# Substitutions in a nanobody against peptide methionine sulfoxide reductase MsrB

Target, MsrB: MSRDEPRFDPERDEEWRSRLTPLQYHVTREGGTERPGTGSLNMEDRDGDYFCICCGNLLFTSQMKYDSGCGWPAFHTEHPEAGIRRLEDTSHGMVRVEVRCKDCDAHLGHVFDDGPLSLGGERYCINSASLDFVPEASQ

Starting nanobody (both chains are numbered sequentially as shown): EVKLVESGGGLVQPGGSLRLSCAASGSLLNFMFIGWYRQTPGKQRDLVADIDHKGELYYGDSVKGRFTISRDNTKNTVYLQMNSLKPEDTAVYYCYGADFFDRRYWGQGTQVTVSS

Predicted complex (target, then binder):
């Protein structure tokens, strides 16, 4: 049995539709993927924190980010309190592991087992459109 | 092993046309995105055009209306028809693919030079 998932909430969805850009909504609510190399956070290297753009859940810190060359922001681990949900994704005739925000069910991206072995061997490949980056200096 | 091989570059006058081809070693259906980037010396590679797995097309603003991307899934080949070429289109053009495991693959590049 799958775990309980957040139910569709028309009022939350209306808020997201009104606040999020079309790309952000498409990625987080419709499971879309931004084109590689186009995300605003690909080259982000300042100290700071990465939150879910939909609900503000803290997902990653800048110390977890690394340059994977894949064309999307990559992280080797999640924040200890993030609670990112992992779901089997059998679309396109293959098995992948989708990752979603635990609080609002936003699609974030996927996690793979080809990350740096010295950092635990995982690669979270995350859409910039799913994230809100807050630099340490602005806090 | 994924291989992408470009062809069709060359020297052309302003206003001219070129057609680039990219042959993939495997099925184009293995790519979430397949298409073309270009790079001028000293700059990062810029996305020119691509096709997603649903067949939806993307064009960069500077080429929209002049370039047409297409593919032939039976030949595992993607094409870029470049019309009304301008000197600012001069660049090395790279075929690229992004697979469903979020990895990018590049061809070796083909030079396009637009000069009188």
């Amino acid at each position: 049995m799958s775990r309980d998932e957040p139910r569709f909430d028309p009022e939350r969805d209306e808020e997201w539709r009104s606040r999020l850009t079309p790309l952000q909504y498409h990625v987080t609510r419709e499971g879309g993927t931004e084109r590689p190399g186009t995300g605003s956070l690909n080259m982000e290297d300042r100290d700071g924190d990465y939150f879910c753009i939909c609900c503000g859940n803290l997902l990653f810190t800048s110390q977890m980010k690394y340059d994977s060359g894949c064309g999307w922001p990559a992280f080797h681990t999640e924040h200890p309190e993030a609670g990112i949900r992992r779901l089997e994704d059998t679309s396109h005739g293959m098995v992948r592991v989708e990752v979603r925000c635990k609080d609002c069910d936003a699609h974030l991206g996927h996690v793979f087992d080809d990350g740096p072995l010295s950092l635990g061997g995982e690669r979270y490949c995350i859409n910039s459109a799913s994230l809100d980056f807050v630099p340490e200096a602005s806090q | 092993e994924v291989k992408l091989v470009e062809s069709g570059g060359g020297l052309v006058q302003p206003g001219g046309s070129l057609r680039l081809s990219c042959a993939a070693s495997g099925s184009l259906l293995n790519f979430m995105f397949i298409g073309w980037y270009r790079q001028t010396p000293g700059k990062q590679r810029d996305l020119v055009a691509d096709i997603d797995h649903k067949g939806e097309l993307y064009y960069g603003d500077s080429v929209k209306g002049r370039f047409t991307i297409s593919r032939d899934n039976t030949k595992n080949t993607v094409y870029l028809q470049m019309n009304s070429l301008k000197p600012e289109d001069t660049a090395v053009y790279y075929c690229y693919g992004a697979d469903f495991f979020d990895r990018r693959y590049w061809g070796q590049g083909t030079q396009v030079t637009v000069s009188s």

All structures and binding outcomes here are computational estimates, and none has been measured.

## Candidate 1: F100S/R103M

Predicted affinity for F100S/R103M is severely compromised. In the binder's CDR3, F100 packs against target H92, M94 and R96 and makes a backbone hydrogen bond to R96. Serine keeps only the M94 contact. Binder position 103 stays peripheral as either arginine or methionine, so the missing ring is the likelier cause, though the pair is not separated. The starting design remains the template, the running best on which each candidate is built.

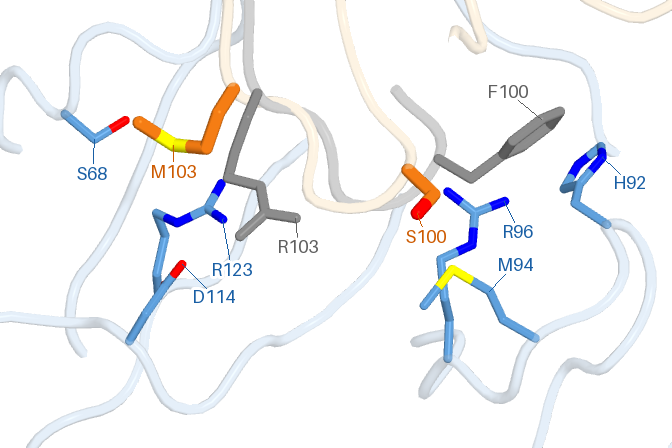
F100S/R103M near target H92, M94, R96, D114 and R123, with old side chains gray, new ones orange and target residues blue. Here and below, any dashes link polar atoms that lie close in one sampled model; the text follows the consensus of the predictions, so the two can differ.

## Candidate 2: H53S/R104L

Introducing H53S/R104L raises predicted affinity for the target. In CDR2, serine largely gives up the histidine's packing against target H92. In CDR3, leucine keeps the arginine's contact with target P36 and trades G71 for C70. A compact hydrocarbon plausibly suits this proline and cysteine surface better than a long charged chain, although either substitution could supply the gain. Both enter the template.

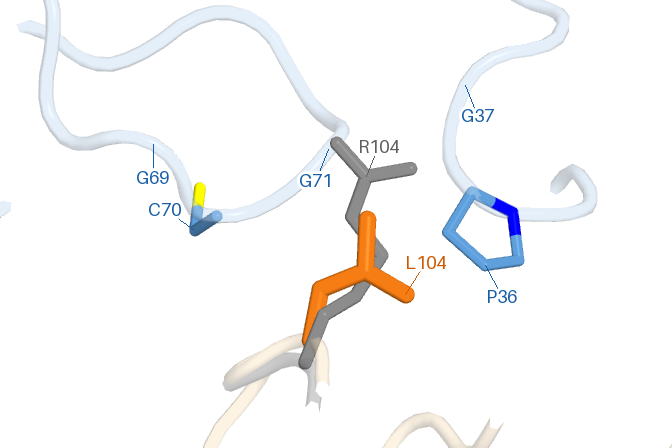
R104L beside target P36, C70 and G71.

## Candidate 3: F100Q/L104W

F100Q/L104W seems to hurt modelled binding badly. Glutamine at binder position 100 retains only target M94, losing H92 and R96 just as serine does. Tryptophan at 104 adds target G37 and G71 to the leucine's contacts, while binder M32 shifts from target T33 and W72 toward H92. The broader contact at 104 does not rescue the pair, and the template stays.

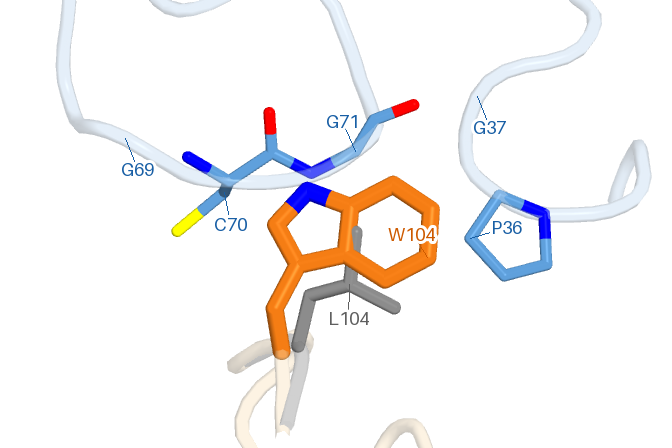
L104W beside target P36, G37, C70 and G71.

## Candidate 4: M32L

The M32L variant is predicted to bind the target about as well as the template. In CDR1, methionine touches target T33 and W72, whereas the shorter, branched leucine reaches only T33. The W72 contact from this position therefore looks dispensable. With no gain, M32 is retained.

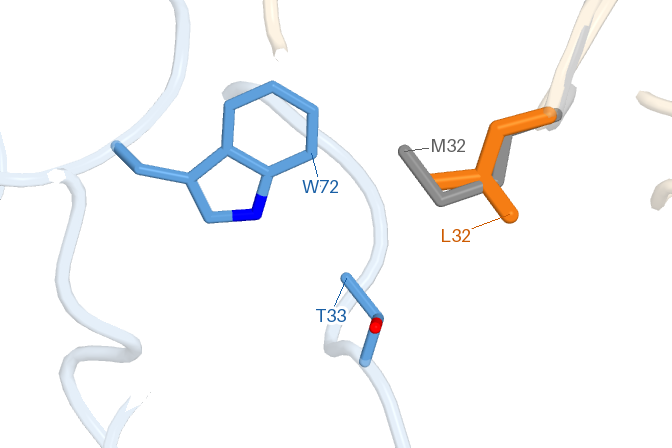
M32L next to target T33 and W72.

## Candidate 5: S53R/Y96H

With S53R/Y96H, predicted binding appears diminished. Binder S53 only grazes target H92, and arginine both packs against it and hydrogen-bonds to it. At CDR3 position 96, histidine touches target P36 as tyrosine does. The contacts do not explain the decline, though a more polar ring may be a poorer partner for proline. Neither substitution is kept.

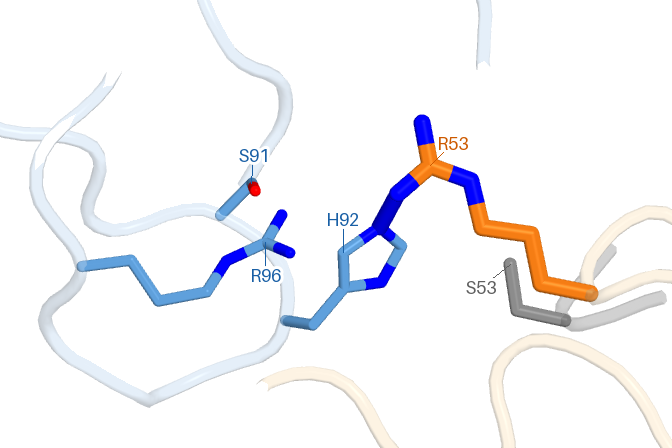
S53R near target S91, H92 and R96.

## Candidate 6: R103K

For R103K, the prediction is no change in affinity. Arginine and lysine at this CDR3 position carry the same charge, and both make only marginal contact with target D114 and R123. The swap alters little at the interface, and the template keeps R103.

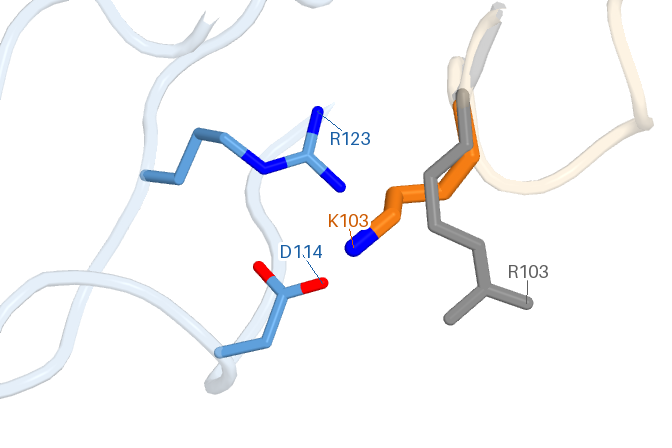
R103K near target D114 and R123.

## Candidate 7: Y58R/L104F

Predicted affinity for Y58R/L104F is heavily compromised. In CDR2, Y58 packs against target R35. Arginine keeps that packing but brings a positive charge close to another, which probably costs binding. Phenylalanine at binder position 104 holds target P36 and exchanges C70 for G71. Either substitution may be responsible, and both are dropped.

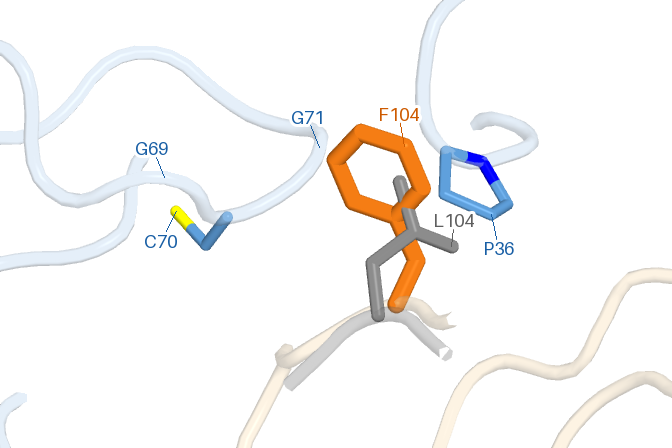
L104F beside target P36, C70 and G71.

## Candidate 8: L104Y

Introducing L104Y sharply lowers predicted affinity. Tyrosine keeps the leucine's contacts with target P36 and C70, adds G71, and hydrogen-bonds to the target backbone at P36 and G37. Binder A98 also gains contact with target W72. These additions do not explain the loss, but here the substitution is isolated, and it joins the tryptophan and phenylalanine candidates in suggesting that the site accommodates a large ring poorly. L104 stays.

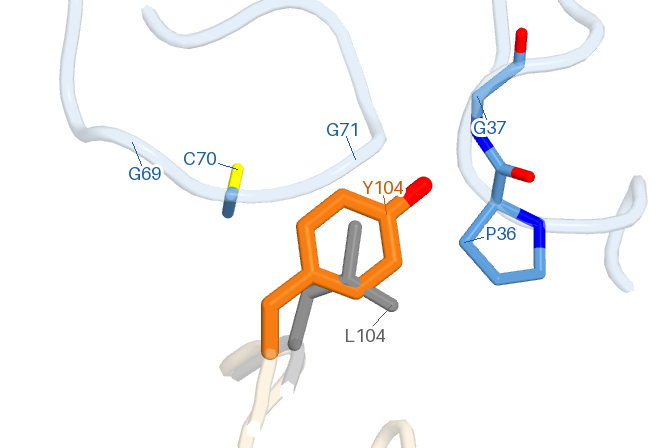
L104Y beside target P36, G37, C70 and G71.

## Candidate 9: D50G/F100I

D50G/F100I seems very damaging to modelled binding. In the template, CDR2 residue D50 forms a salt bridge with target R35, and binder F100 rests against target H92, M94 and R96. The substitutions remove the charge and the ring together. No reliable bound arrangement emerges, so the new contacts cannot be read. The template is unchanged.

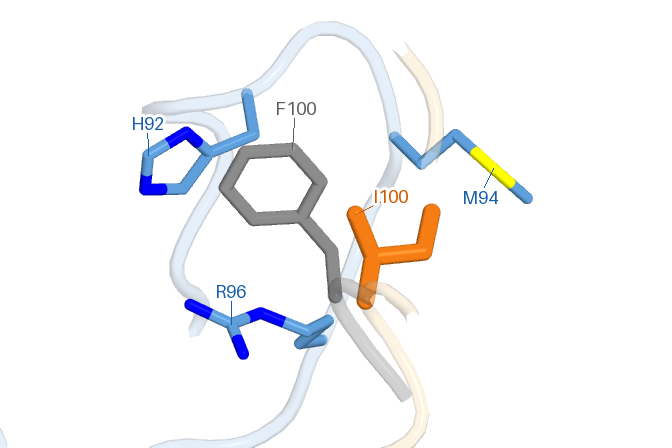
F100I with target H92, M94 and R96.

## Candidate 10: A98V/D102F

The A98V/D102F variant is predicted to bind the target less well. In CDR3, valine turns the alanine's glancing contacts with target P36 and W72 into packing. Phenylalanine at 102 keeps target W72, F112 and C125 and adds T33, but loses the aspartate's backbone hydrogen bond to target R123. Binder M32 also leaves W72. The combined bulk may shift the loop, and neither substitution is adopted.

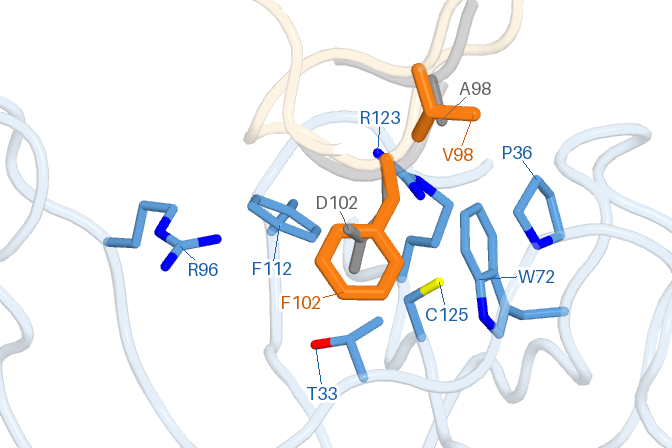
A98V/D102F among target T33, P36, W72, F112, R123 and C125.

## Candidate 11: D102M

With D102M, predicted binding appears enhanced. Like the aspartate, methionine packs against target W72, F112 and C125 and keeps the backbone hydrogen bond to target R123. The partners are the same, so the gain probably comes from chemistry: a flexible, nonpolar chain suits this aromatic and sulfur-containing surface and avoids the cost of stripping water from a carboxylate. M102 joins the template.

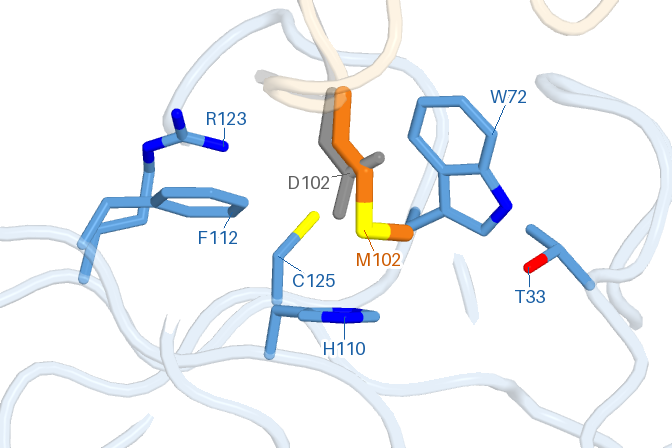
D102M among target W72, F112, R123 and C125.

## Candidate 12: R103K

For R103K on the updated template, the prediction is again no change in affinity. Where arginine only brushes target D114 and R123, lysine now forms a salt bridge with D114 but also sits near the positive R123. Attraction and repulsion may offset each other. Binder M32 also loses its contact with target W72. R103 is retained.

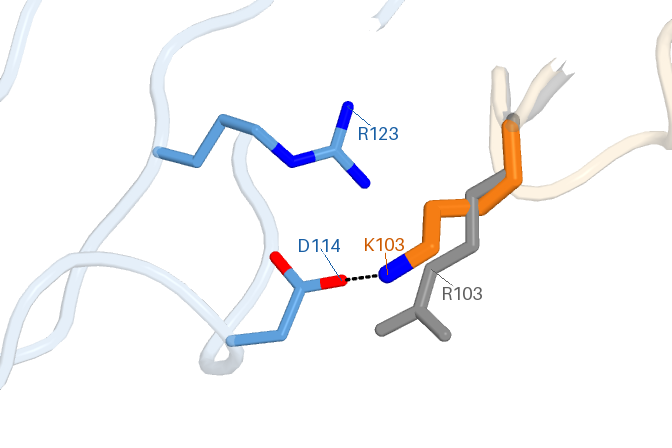
R103K with target D114 and R123.

## Candidate 13: E56D/Y96L

Predicted affinity for E56D/Y96L is improved. CDR2 position 56 stays at the fringe of target R35, and leucine at binder position 96 packs on target P36 as tyrosine does. The new contacts arise elsewhere: binder D52 forms a salt bridge with R35, and binder L104 reaches target W72. The smaller side chains may let the surrounding loops settle more closely. Both substitutions are carried forward.

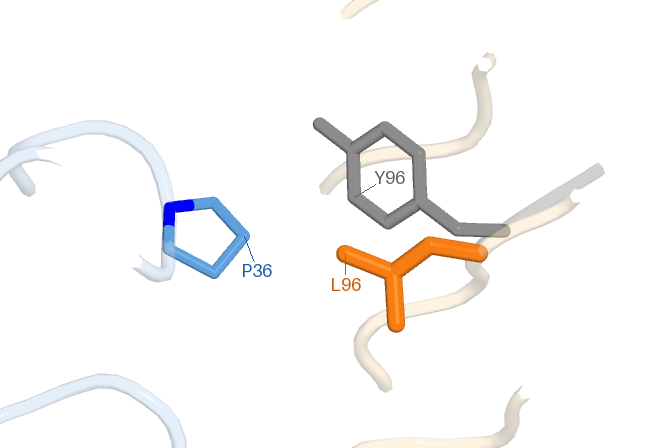
Y96L against target P36.

## Candidate 14: D50Y

Introducing D50Y greatly lowers predicted affinity. Tyrosine still packs against target R35 but cannot replace the aspartate's salt bridge. Binder D52 loses its own bridge to R35, binder F33 leaves target E34, and framework residue L47 leaves target T38. This single substitution suggests that a small acid at 50 helps organize the whole patch. D50 stays.

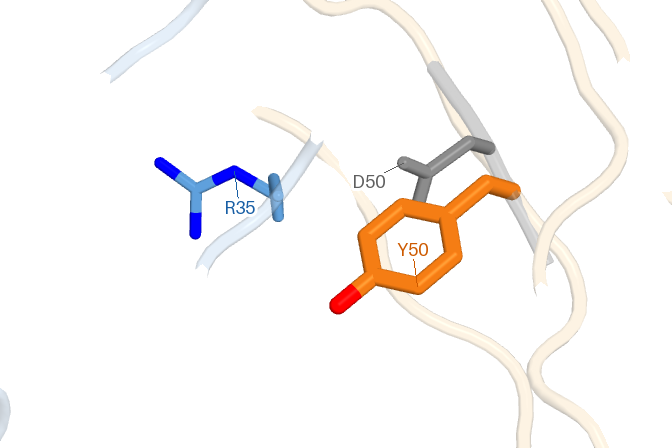
D50Y beside target R35.

## Candidate 15: D50A/R103H

D50A/R103H seems to hurt modelled binding. Alanine makes no stable target contact, and the salt bridges from binder D50 and D52 to target R35 both disappear. In this template, binder R103 bridges to target D114 while lying near R123; histidine hydrogen-bonds to both instead. Binder M102 also loses its backbone bond to R123. The missing acid is a plausible cause, though not isolated, and the pair is discarded.

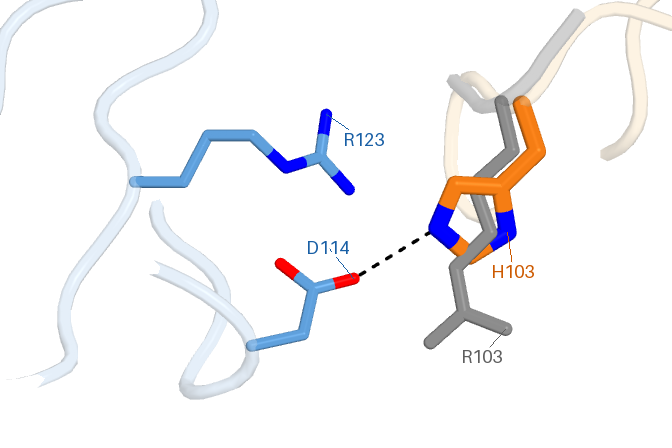
R103H with target D114 and R123.

## Candidate 16: F33L/D50P

The F33L/D50P variant is predicted to bind far more weakly, and in a different orientation. In CDR1, F33 spans target T33, E34, R35, P36 and W72, whereas leucine only skims target G69. Proline at binder position 50 loses the salt bridge to R35, finds no lasting partner and may distort its own strand. Removing both supports probably releases this target loop. The template stands.

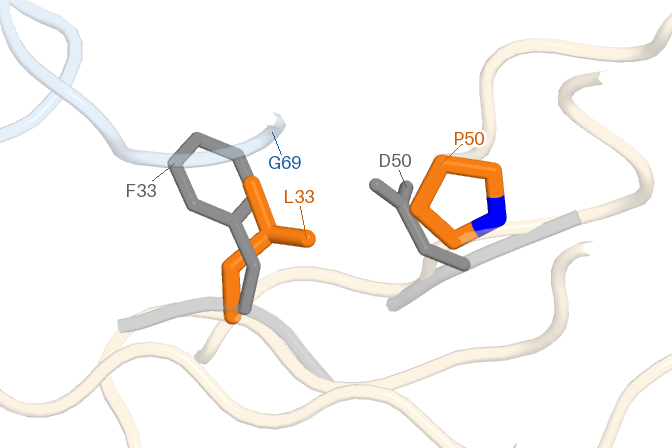
F33L/D50P with target G69, showing the old binder superimposed on the new pose.

## Candidate 17: Y58R/F100K

With Y58R/F100K, predicted binding appears diminished. Arginine at binder position 58 again puts like charge beside target R35. Lysine at 100 preserves more than serine or glutamine does: it packs against target H92 and M94, keeps the backbone bond to R96 and adds a hydrogen bond to the H92 backbone. It loses the ring's packing on R96, however. Both new charges lie near target arginines, which may explain the decline. Neither is kept.

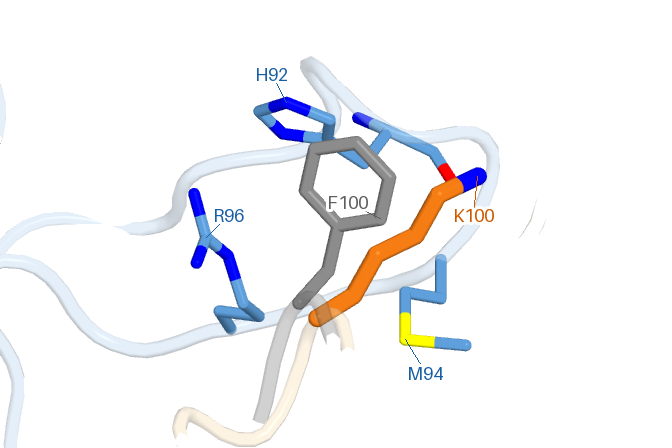
F100K beside target H92, M94 and R96.

## Candidate 18: L96Y/L104M

For L96Y/L104M, the prediction is a loss of affinity. Restoring tyrosine at binder position 96 preserves contact with target P36, but binder D52 loses its salt bridge to target R35, consistent with that bridge depending on L96. Methionine at 104 keeps P36 and exchanges target C70 and W72 for G71. Either change could contribute, and both leucines stay.

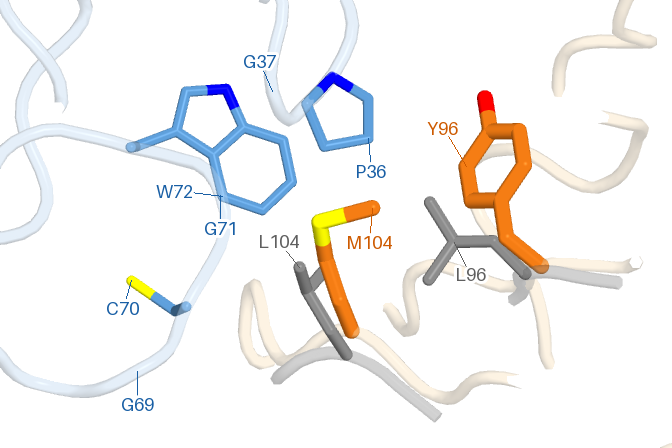
L96Y/L104M near target P36, C70, G71 and W72.

## The final design

The best design overall is candidate 13, carrying H53S/E56D/Y96L/D102M/R104L. It is predicted to bind far better than the starting nanobody, with a confidently modelled interface.

Final sequence: EVKLVESGGGLVQPGGSLRLSCAASGSLLNFMFIGWYRQTPGKQRDLVADIDSKGDLYYGDSVKGRFTISRDNTKNTVYLQMNSLKPEDTAVYYCLGADFFMRLYWGQGTQVTVSS

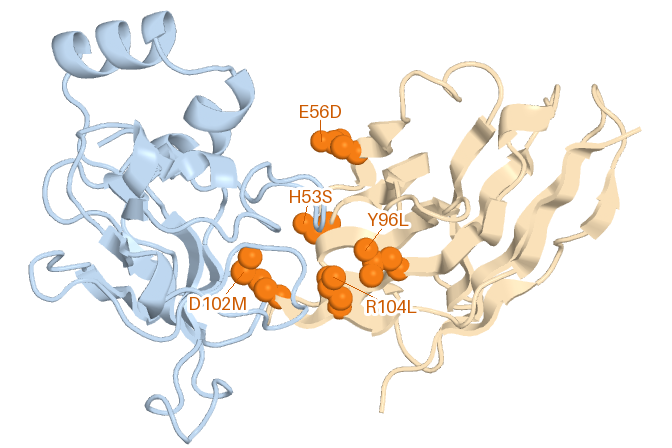
The final complex, with the target pale blue, the binder pale orange and side chains that differ from the start as orange spheres.

## What MsrB wants from a binder

Around target R35, the predictions favor acids at binder positions 50 and 52, supported by packing from F33, L47 and Y58. Every candidate that replaces D50 fares worse, as do both with arginine at 58. Target P36 takes a backbone hydrogen bond from binder Y37 and packs against binder F33, L96 and L104. Leucine is favored at 96 and 104, and aromatic rings at 104 are best avoided even when they add contacts.

Along CDR3, the predictions favor phenylalanine at 100 against target H92, M94 and R96, although its replacements are only tried in pairs. Binder F101, never varied, packs against target M94 and F112. Position 102 favors flexible, nonpolar methionine against target W72, F112 and C125, with the backbone bonds from binder positions 100 to 102 to target R96 and R123 intact. Binder positions 32 and 103 tolerate conservative swaps. Overall, the models favor an acidic patch for R35 and nonpolar side chains sized to fit the neighboring surfaces.